Shaping a minibinder against a Fulvivirga DUF6265 family protein

A tryptophan on a loop marks this site on a DUF6265 family protein from Fulvivirga, with glutamates close by and several strands alongside. Every structure and outcome here was computed, and no binding was measured.

The target sequence: MKATNSIGTIMAAAISFFLINPVSAQEKEFNIDNYQWLVGHWIGDGFGGVSEELWAPPVDGVMMGMYRNVQNGKVSFYELINLSKEGMRLKHFKSDLVAWEDKEEMVKFELLDFDDNTLVFDALKIYKVDIDNIKMELRLNNKGEIKIETFQFARQK

The 67-residue starting binder: MKTVERTADELDEILDKGTNVNEFDININGEERQAAFYIDEDGDSRFMRSLPVDPDGDTYKVVEDDD

This is the structural model for those sequences.
Amino acid sequence: MKATNSIGTIMAAAISFFLINPVSAQEKEFNIDNYQWLVGHWIGDGFGGVSEELWAPPVDGVMMGMYRNVQNGKVSFYELINLSKEGMRLKHFKSDLVAWEDKEEMVKFELLDFDDNTLVFDALKIYKVDIDNIKMELRLNNKGEIKIETFQFARQK
Amino acid sequence: MKTVERTADELDEILDKGTNVNEFDININGEERQAAFYIDEDGDSRFMRSLPVDPDGDTYKVVEDDD
Repeated sequence: MKATNSIGTIMAAAISFFLINPVSAQEKEFNIDNYQWLVGHWIGDGFGGVSEELWAPPVDGVMMGMYRNVQNGKVSFYELINLSKEGMRLKHFKSDLVAWEDKEEMVKFELLDFDDNTLVFDALKIYKVDIDNIKMELRLNNKGEIKIETFQFARQK
Repeated sequence: MKTVERTADELDEILDKGTNVNEFDININGEERQAAFYIDEDGDSRFMRSLPVDPDGDTYKVVEDDD
């Protein structure tokens, strides 16, 4: 008998009466276009000096940024930064544009979490306070003592 | 940037003479390095980071700013 109840009919009915995910586990997709609030020119603090960032609109899933730190009226270093679904990649440069990292090396921050106003990386968090104000938090580690360096940036015209 | 060998005592002395010292972990190509940013005795910004330790020595290989 090929009755669909061969079997399994009764047990299938009893066993398979559904498995509903009672929790709506929503799988997020990263979309760089949601972070266009980062685009622009920003001045803030950090490392006891003046921090500056410039961010360009996304192209091919990547936002490019620049960071400049000024200490005692002198440029201390620059960064060139790529932000994408793969996280943040960057290199540091002295004020004369000699790189800190070797030719094939770059710094990586892995993207760990995000929402519409926040990007969370390993050791770095970026969030929008409002359209003209963002905050960044960088984890420092002085021989096992963890500190958070906070950067408060205001949009420049 | 240049690679130099330094003892732990030499590294400590350099950072002790500096100001605005910030020490952190930095990921370079998937490998974690110790790094420091500081202002030196002349008021210049400096950066250094470790390389993998030489297992046979009491010195560390460090990448530093050129003078």

That tryptophan is the target's W100. In the starting model, the binder's second strand made backbone hydrogen bonds to target N141 and K108, while its third and fourth strands lay against target F47, Q71, S76, F77 and W100. Swaps always refer to binder residues.

The first step was I28L, on the second strand, where the isoleucine rested against target E105. No effect on affinity was expected from the model. Leucine kept E105 and also reached target M106, so either isomer seemed to fit. The starting design was retained.

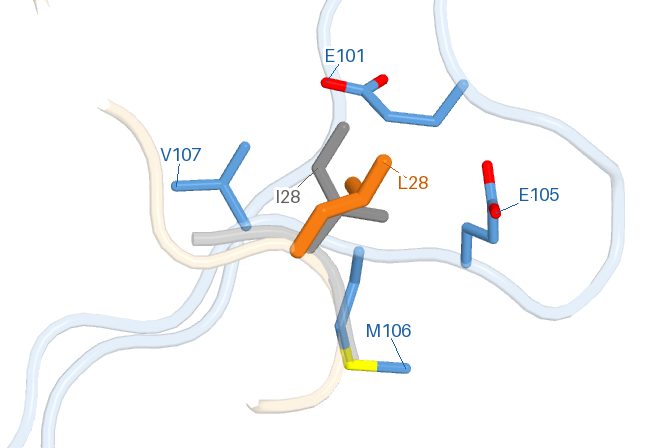
I28L near target E101, E105, M106 and V107, with the old side chain gray, the new one orange and target residues blue. In every panel, a dashed line is a polar contact in that particular model; the text follows the consensus of the predictions, so the two can differ.

N20L replaced a loop asparagine that hydrogen-bonded to target Q71 and the backbone of target F47. The predicted outcome was a large loss, and the swap was dropped. The variant could not be placed reliably on the target. Leucine is about the size of asparagine, which suggests that the missing amide was what mattered.

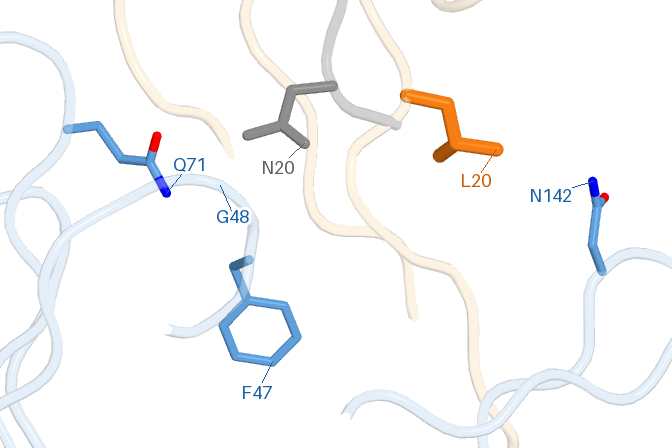
N20L laid onto the earlier pose, with target F47, G48, Q71 and N142.

F37Y added a hydroxyl to a third-strand ring that sat among target F47, Q71, S76 and F77. Against the best design so far, it ranked about equally for predicted binding. Tyrosine hydrogen-bonded to S76 and kept F77 but gave up the other contacts, perhaps an even trade. Phenylalanine stayed.

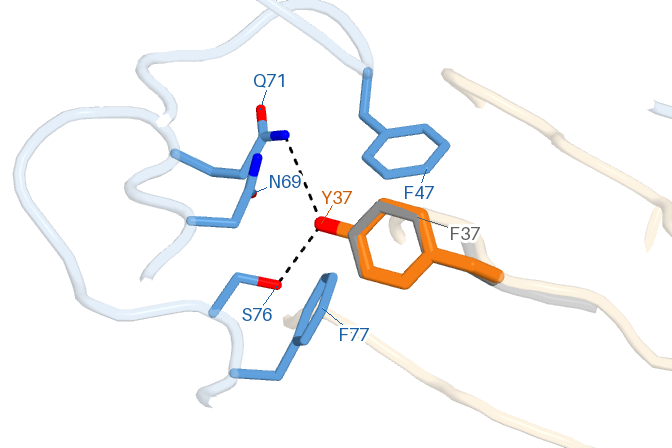
F37Y with target F47, N69, Q71, S76 and F77.

The next step combined N20S, I26V and S45N. Besides the hydrogen bonds of N20, it involved second-strand I26, against target V107, and fourth-strand S45, against target S76. The modelled binder held the target less firmly, and the set was discarded. Its pose was uncertain. Losing the N20 amide was a plausible cause, but the swaps could not be separated.

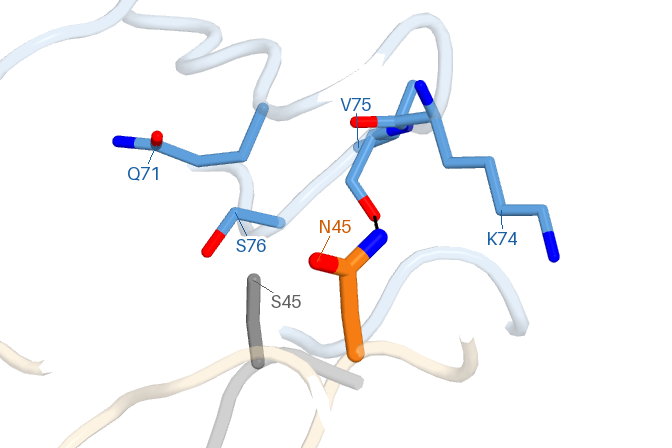
S45N with target Q71, K74, V75 and S76.

I26L then changed the isoleucine facing target V107 on its own. The prediction marked it as affinity-enhancing, and it became the best design so far. Leucine still met V107, and neighbouring binder N27 now leaned on target K108. Moving the branch one carbon outward may have let the strand settle more snugly.

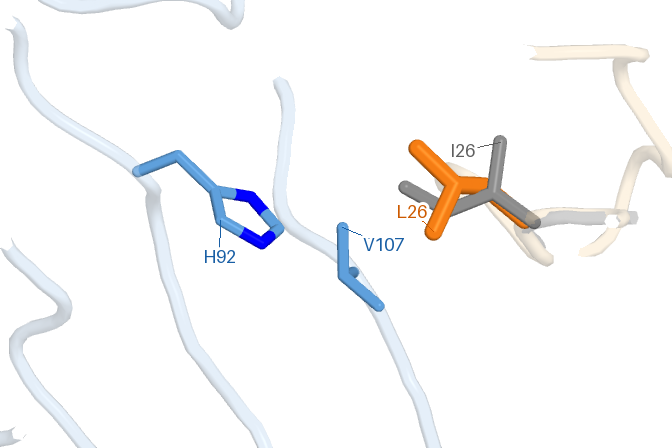
I26L with target H92 and V107.

E23D shortened a second-strand glutamate that lay against target N142 and made a backbone hydrogen bond with N141. Looser binding was predicted, so glutamate stayed. Aspartate preserved the backbone bond but lost N142, probably for lack of reach.

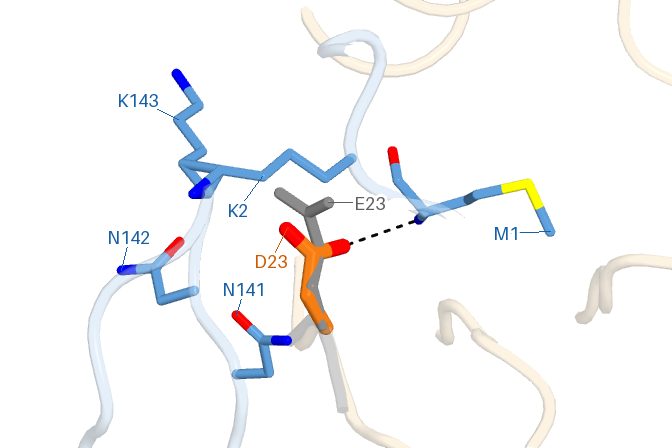
E23D with target M1, K2, N141, N142 and K143.

R33K altered a third-strand arginine that only grazed target E105. Its computed effect on affinity was detrimental, and it was set aside. Lysine found no lasting partner, and binder R49 lost its hydrogen bond to the target W100 backbone. With the charge unchanged, arginine's length and broad guanidinium group may have made the difference.

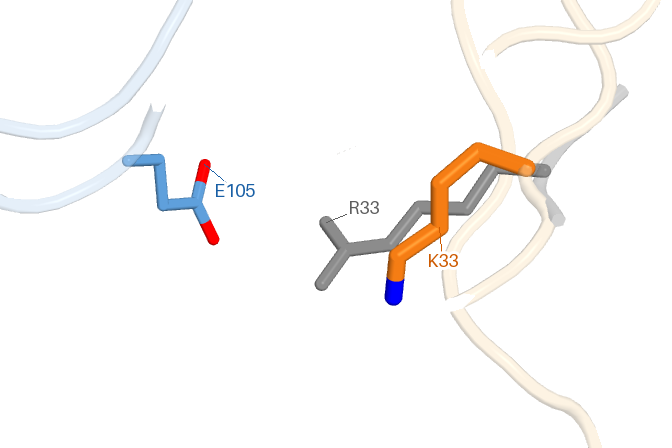
R33K with target E105.

N29W changed the loop asparagine just past the second strand, which hydrogen-bonded to the backbone of target E104 and M106 and touched E105. Predicted engagement fell sharply, and the swap was rejected. No dependable pose emerged. A bulky indole probably could not reproduce the close fit of a small amide against the target's main chain.

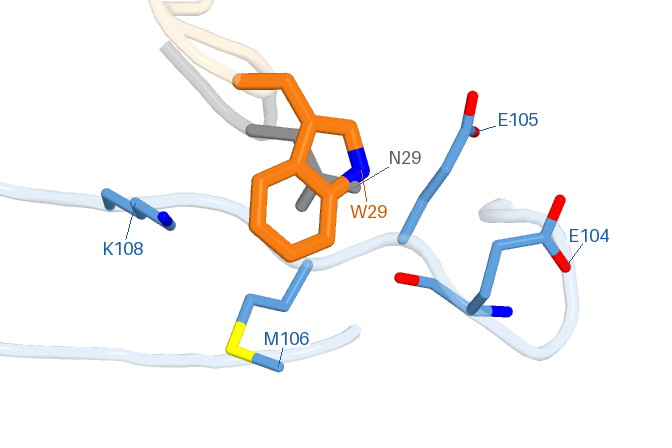
N29W laid onto the earlier pose, with target E104, E105, M106 and K108.

D12N, L26I and F47L came together. Binder D12, on the helix, formed a salt bridge with target K143, L26 met target V107, and the binder's fourth-strand F47 lay on target W100. The variant ranked below the best design so far for predicted binding and was not kept. N12 touched K143 without a salt bridge, which binder E23 supplied instead. L47 stayed on W100, now joined by I26 and R49, while N27 lost its packing on K108. Undoing I26L probably contributed, though the other swaps may have too.

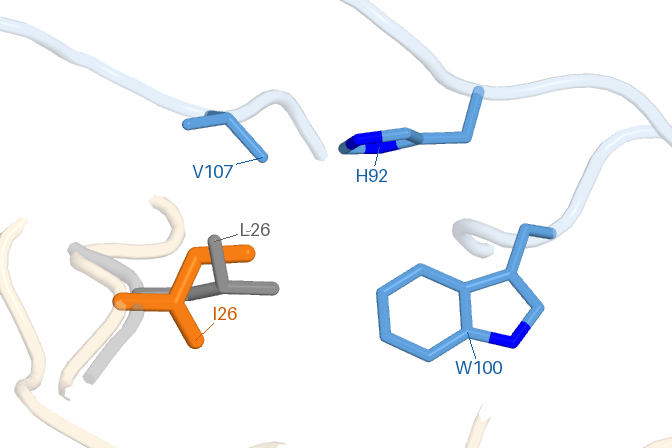
L26I with target H92, W100 and V107.

N20V returned to the asparagine bonded to target F47 and Q71. The binder was predicted to hold the target far less firmly, so asparagine remained. Again the model could not settle on a pose. Every variant lacking this amide had fared worse, pointing to its hydrogen bonds as an anchor.

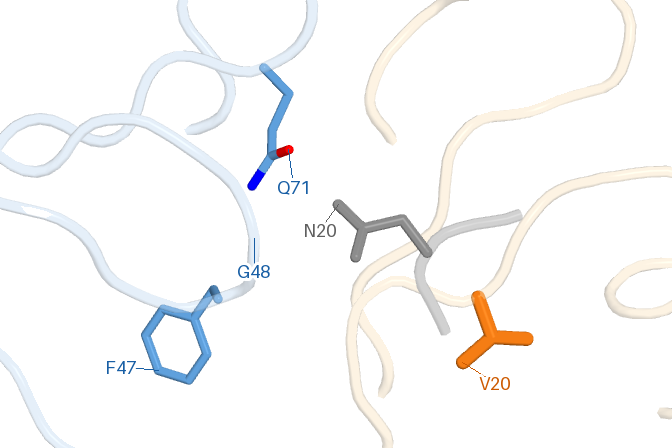
N20V with target F47, G48 and Q71.

D65N removed a charge near the binder's C-terminus, where the aspartate just brushed target K94. It was affinity-neutral in the prediction and was not carried forward. Asparagine brushed K94 just as lightly, so the charge seemed to add little in this design.

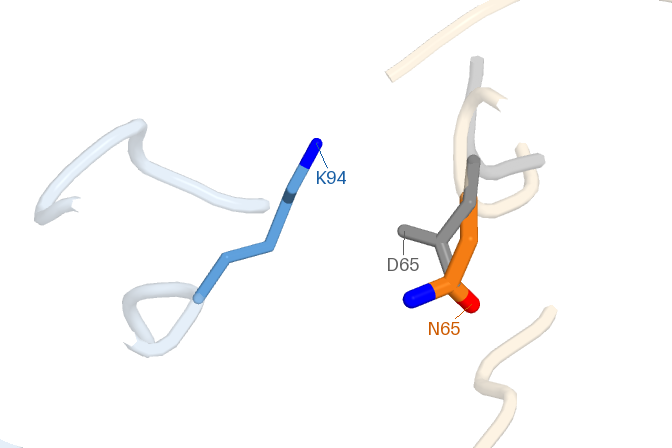
D65N with target K94.

L26K put a charge in place of the leucine against target V107. Much looser binding was predicted, and leucine stayed. Lysine still touched V107, and binder D16 gained a salt bridge to target K143, so the contacts alone did not explain the drop. The likely cost was partly burying an amino group beside a nonpolar side chain.

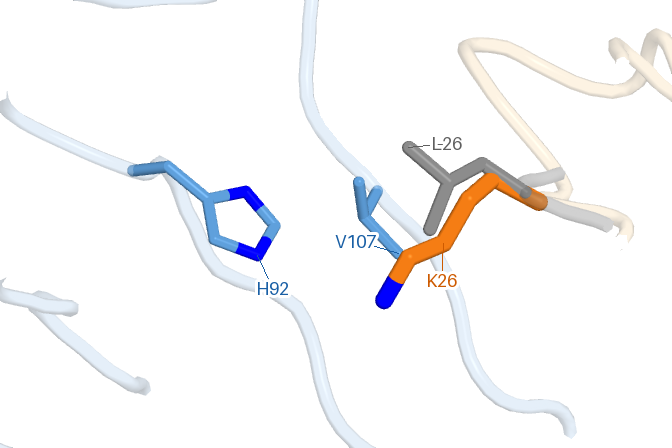
L26K with target H92 and V107.

R49L replaced a fourth-strand arginine that hydrogen-bonded to the target W100 backbone and formed salt bridges with D102 and E105. The expected effect on affinity was beneficial, making this the best design so far. Leucine nestled against target W100 and E101. Binder M1 reached target V98 and A99 and binder D16 paired with target K143, although N27 lost its packing on K108. Covering the tryptophan was apparently worth more than the salt bridges, which compete with water.

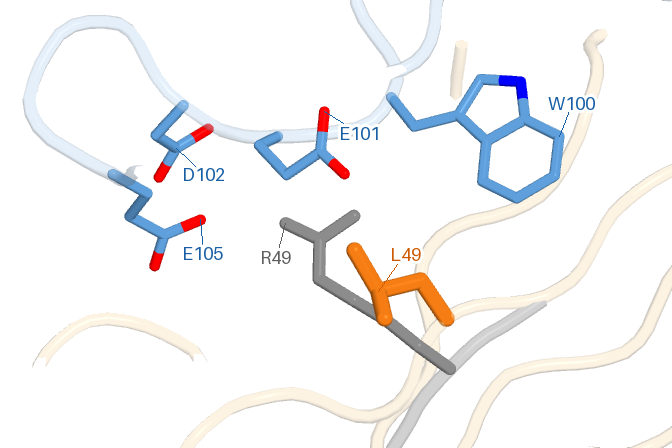
R49L with target W100, E101, D102 and E105.

F47P, L51K and T59I followed as one step. Binder F47 lay against target K94 and W100, while L51 and T59, on the fourth and fifth strands, had no persistent target contact. Predicted engagement improved, and all three entered the best design so far. Proline kept both contacts, and K51 and I59 stayed clear of the target. Binder D65 settled against K94, while the new contacts of M1 and D16 disappeared. Proline's ring may suit the indole, or the other swaps may have helped the fold, but none was tested alone.

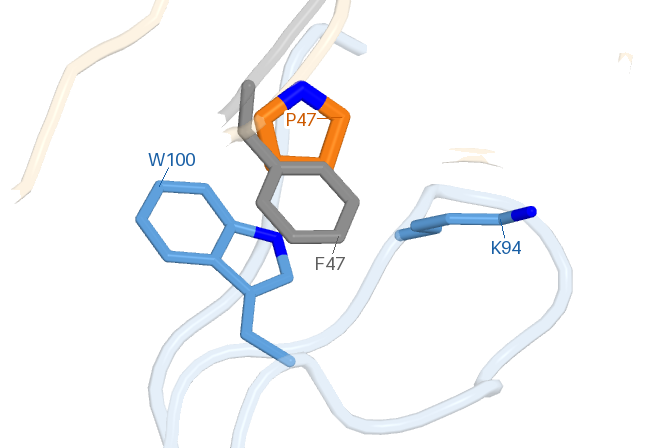
F47P with target K94 and W100.

The next step joined M1N, N27F and S45H. Binder M1 touched target K94, N27 lay against target K108 and paired with its backbone, and S45 hydrogen-bonded to target S76. The variant ranked far below the best design so far in predicted binding and was abandoned. It had no trustworthy pose. Rings at 27 and 45 may have crowded the interface, though no single swap could be blamed.

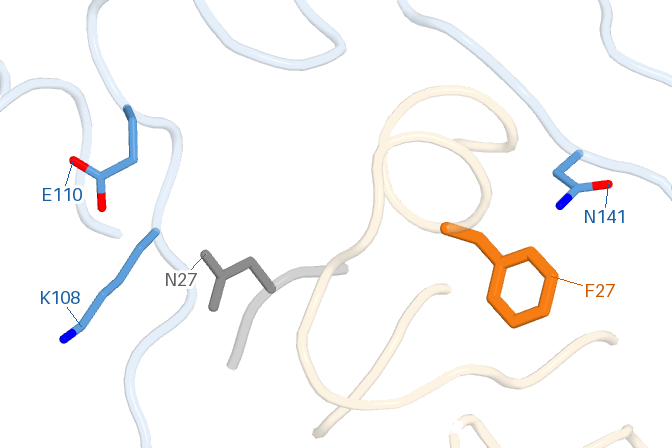
N27F laid onto the earlier pose, with target K108, E110 and N141.

L26Q, N29F and L49Y were also made together. L26 now touched target H92 and V107, N29 bonded to the backbone of target E104 and M106, and L49 covered target W100 and E101. The modelled grip was far weaker, and the swaps were dropped. Q26 lost steady contact, F29 merely skimmed E101, and Y49 kept leucine's partners. The earlier single swaps made the polar residue at 26 and the ring at 29 the likelier causes.

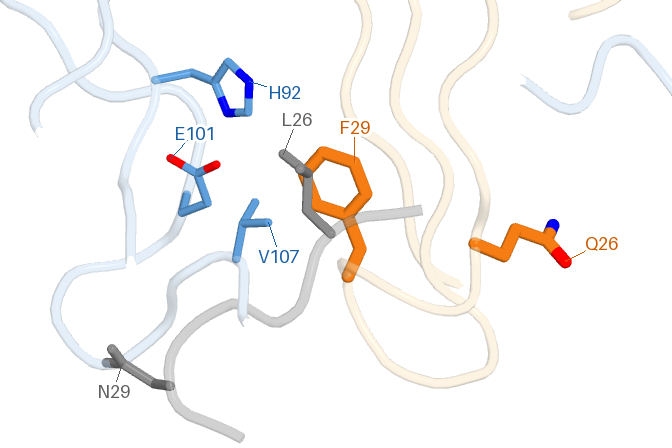
N29F and L26Q with target H92, E101 and V107, the earlier binder laid onto the new pose.

Q34W changed a third-strand glutamine with no regular target contact. It was computed to be strongly affinity-reducing and was not kept. Tryptophan made no steady contact either, but the pose shifted. N20 lost its bond to target F47, and E23 lost target N141 and N142, while K51 gained a salt bridge to target D102. The large ring may have disturbed the binder's own packing.

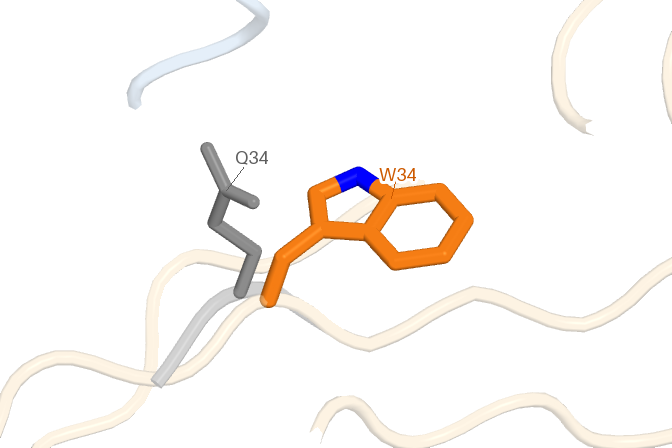
Q34W, with no target residue close enough to be drawn.

The best design overall carried I26L, F47P, R49L, L51K and T59I. Its predicted binding ranked far above that of the start, with a confidently modelled interface.

Its sequence: MKTVERTADELDEILDKGTNVNEFDLNINGEERQAAFYIDEDGDSRPMLSKPVDPDGDIYKVVEDDD

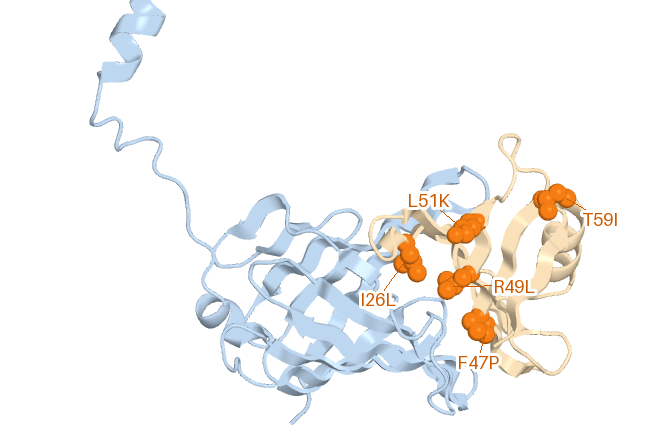
The final complex, with the target pale blue, the binder pale orange and the changed side chains as orange spheres.

The predictions favor a binder whose second strand bonds to the backbone of target N141 and K108, with an asparagine at each end: N20 for target F47 and Q71, and N29 for the main chain of target E104 and M106. Between them, they favor leucine at 26 against target H92 and V107, and glutamate over aspartate at 23 to reach target N142. Target W100 appears to prefer nonpolar cover, from leucine at 49 beside proline at 47, though proline was only tested with other swaps. Arginine is favored over lysine at 33, near target E105. Either phenylalanine or tyrosine served at 37, and either isoleucine or leucine at 28. The models argue against hydrophobic replacements for N20 and N29, a buried charge at 26, and tryptophan at 34, even though that position lies off the interface.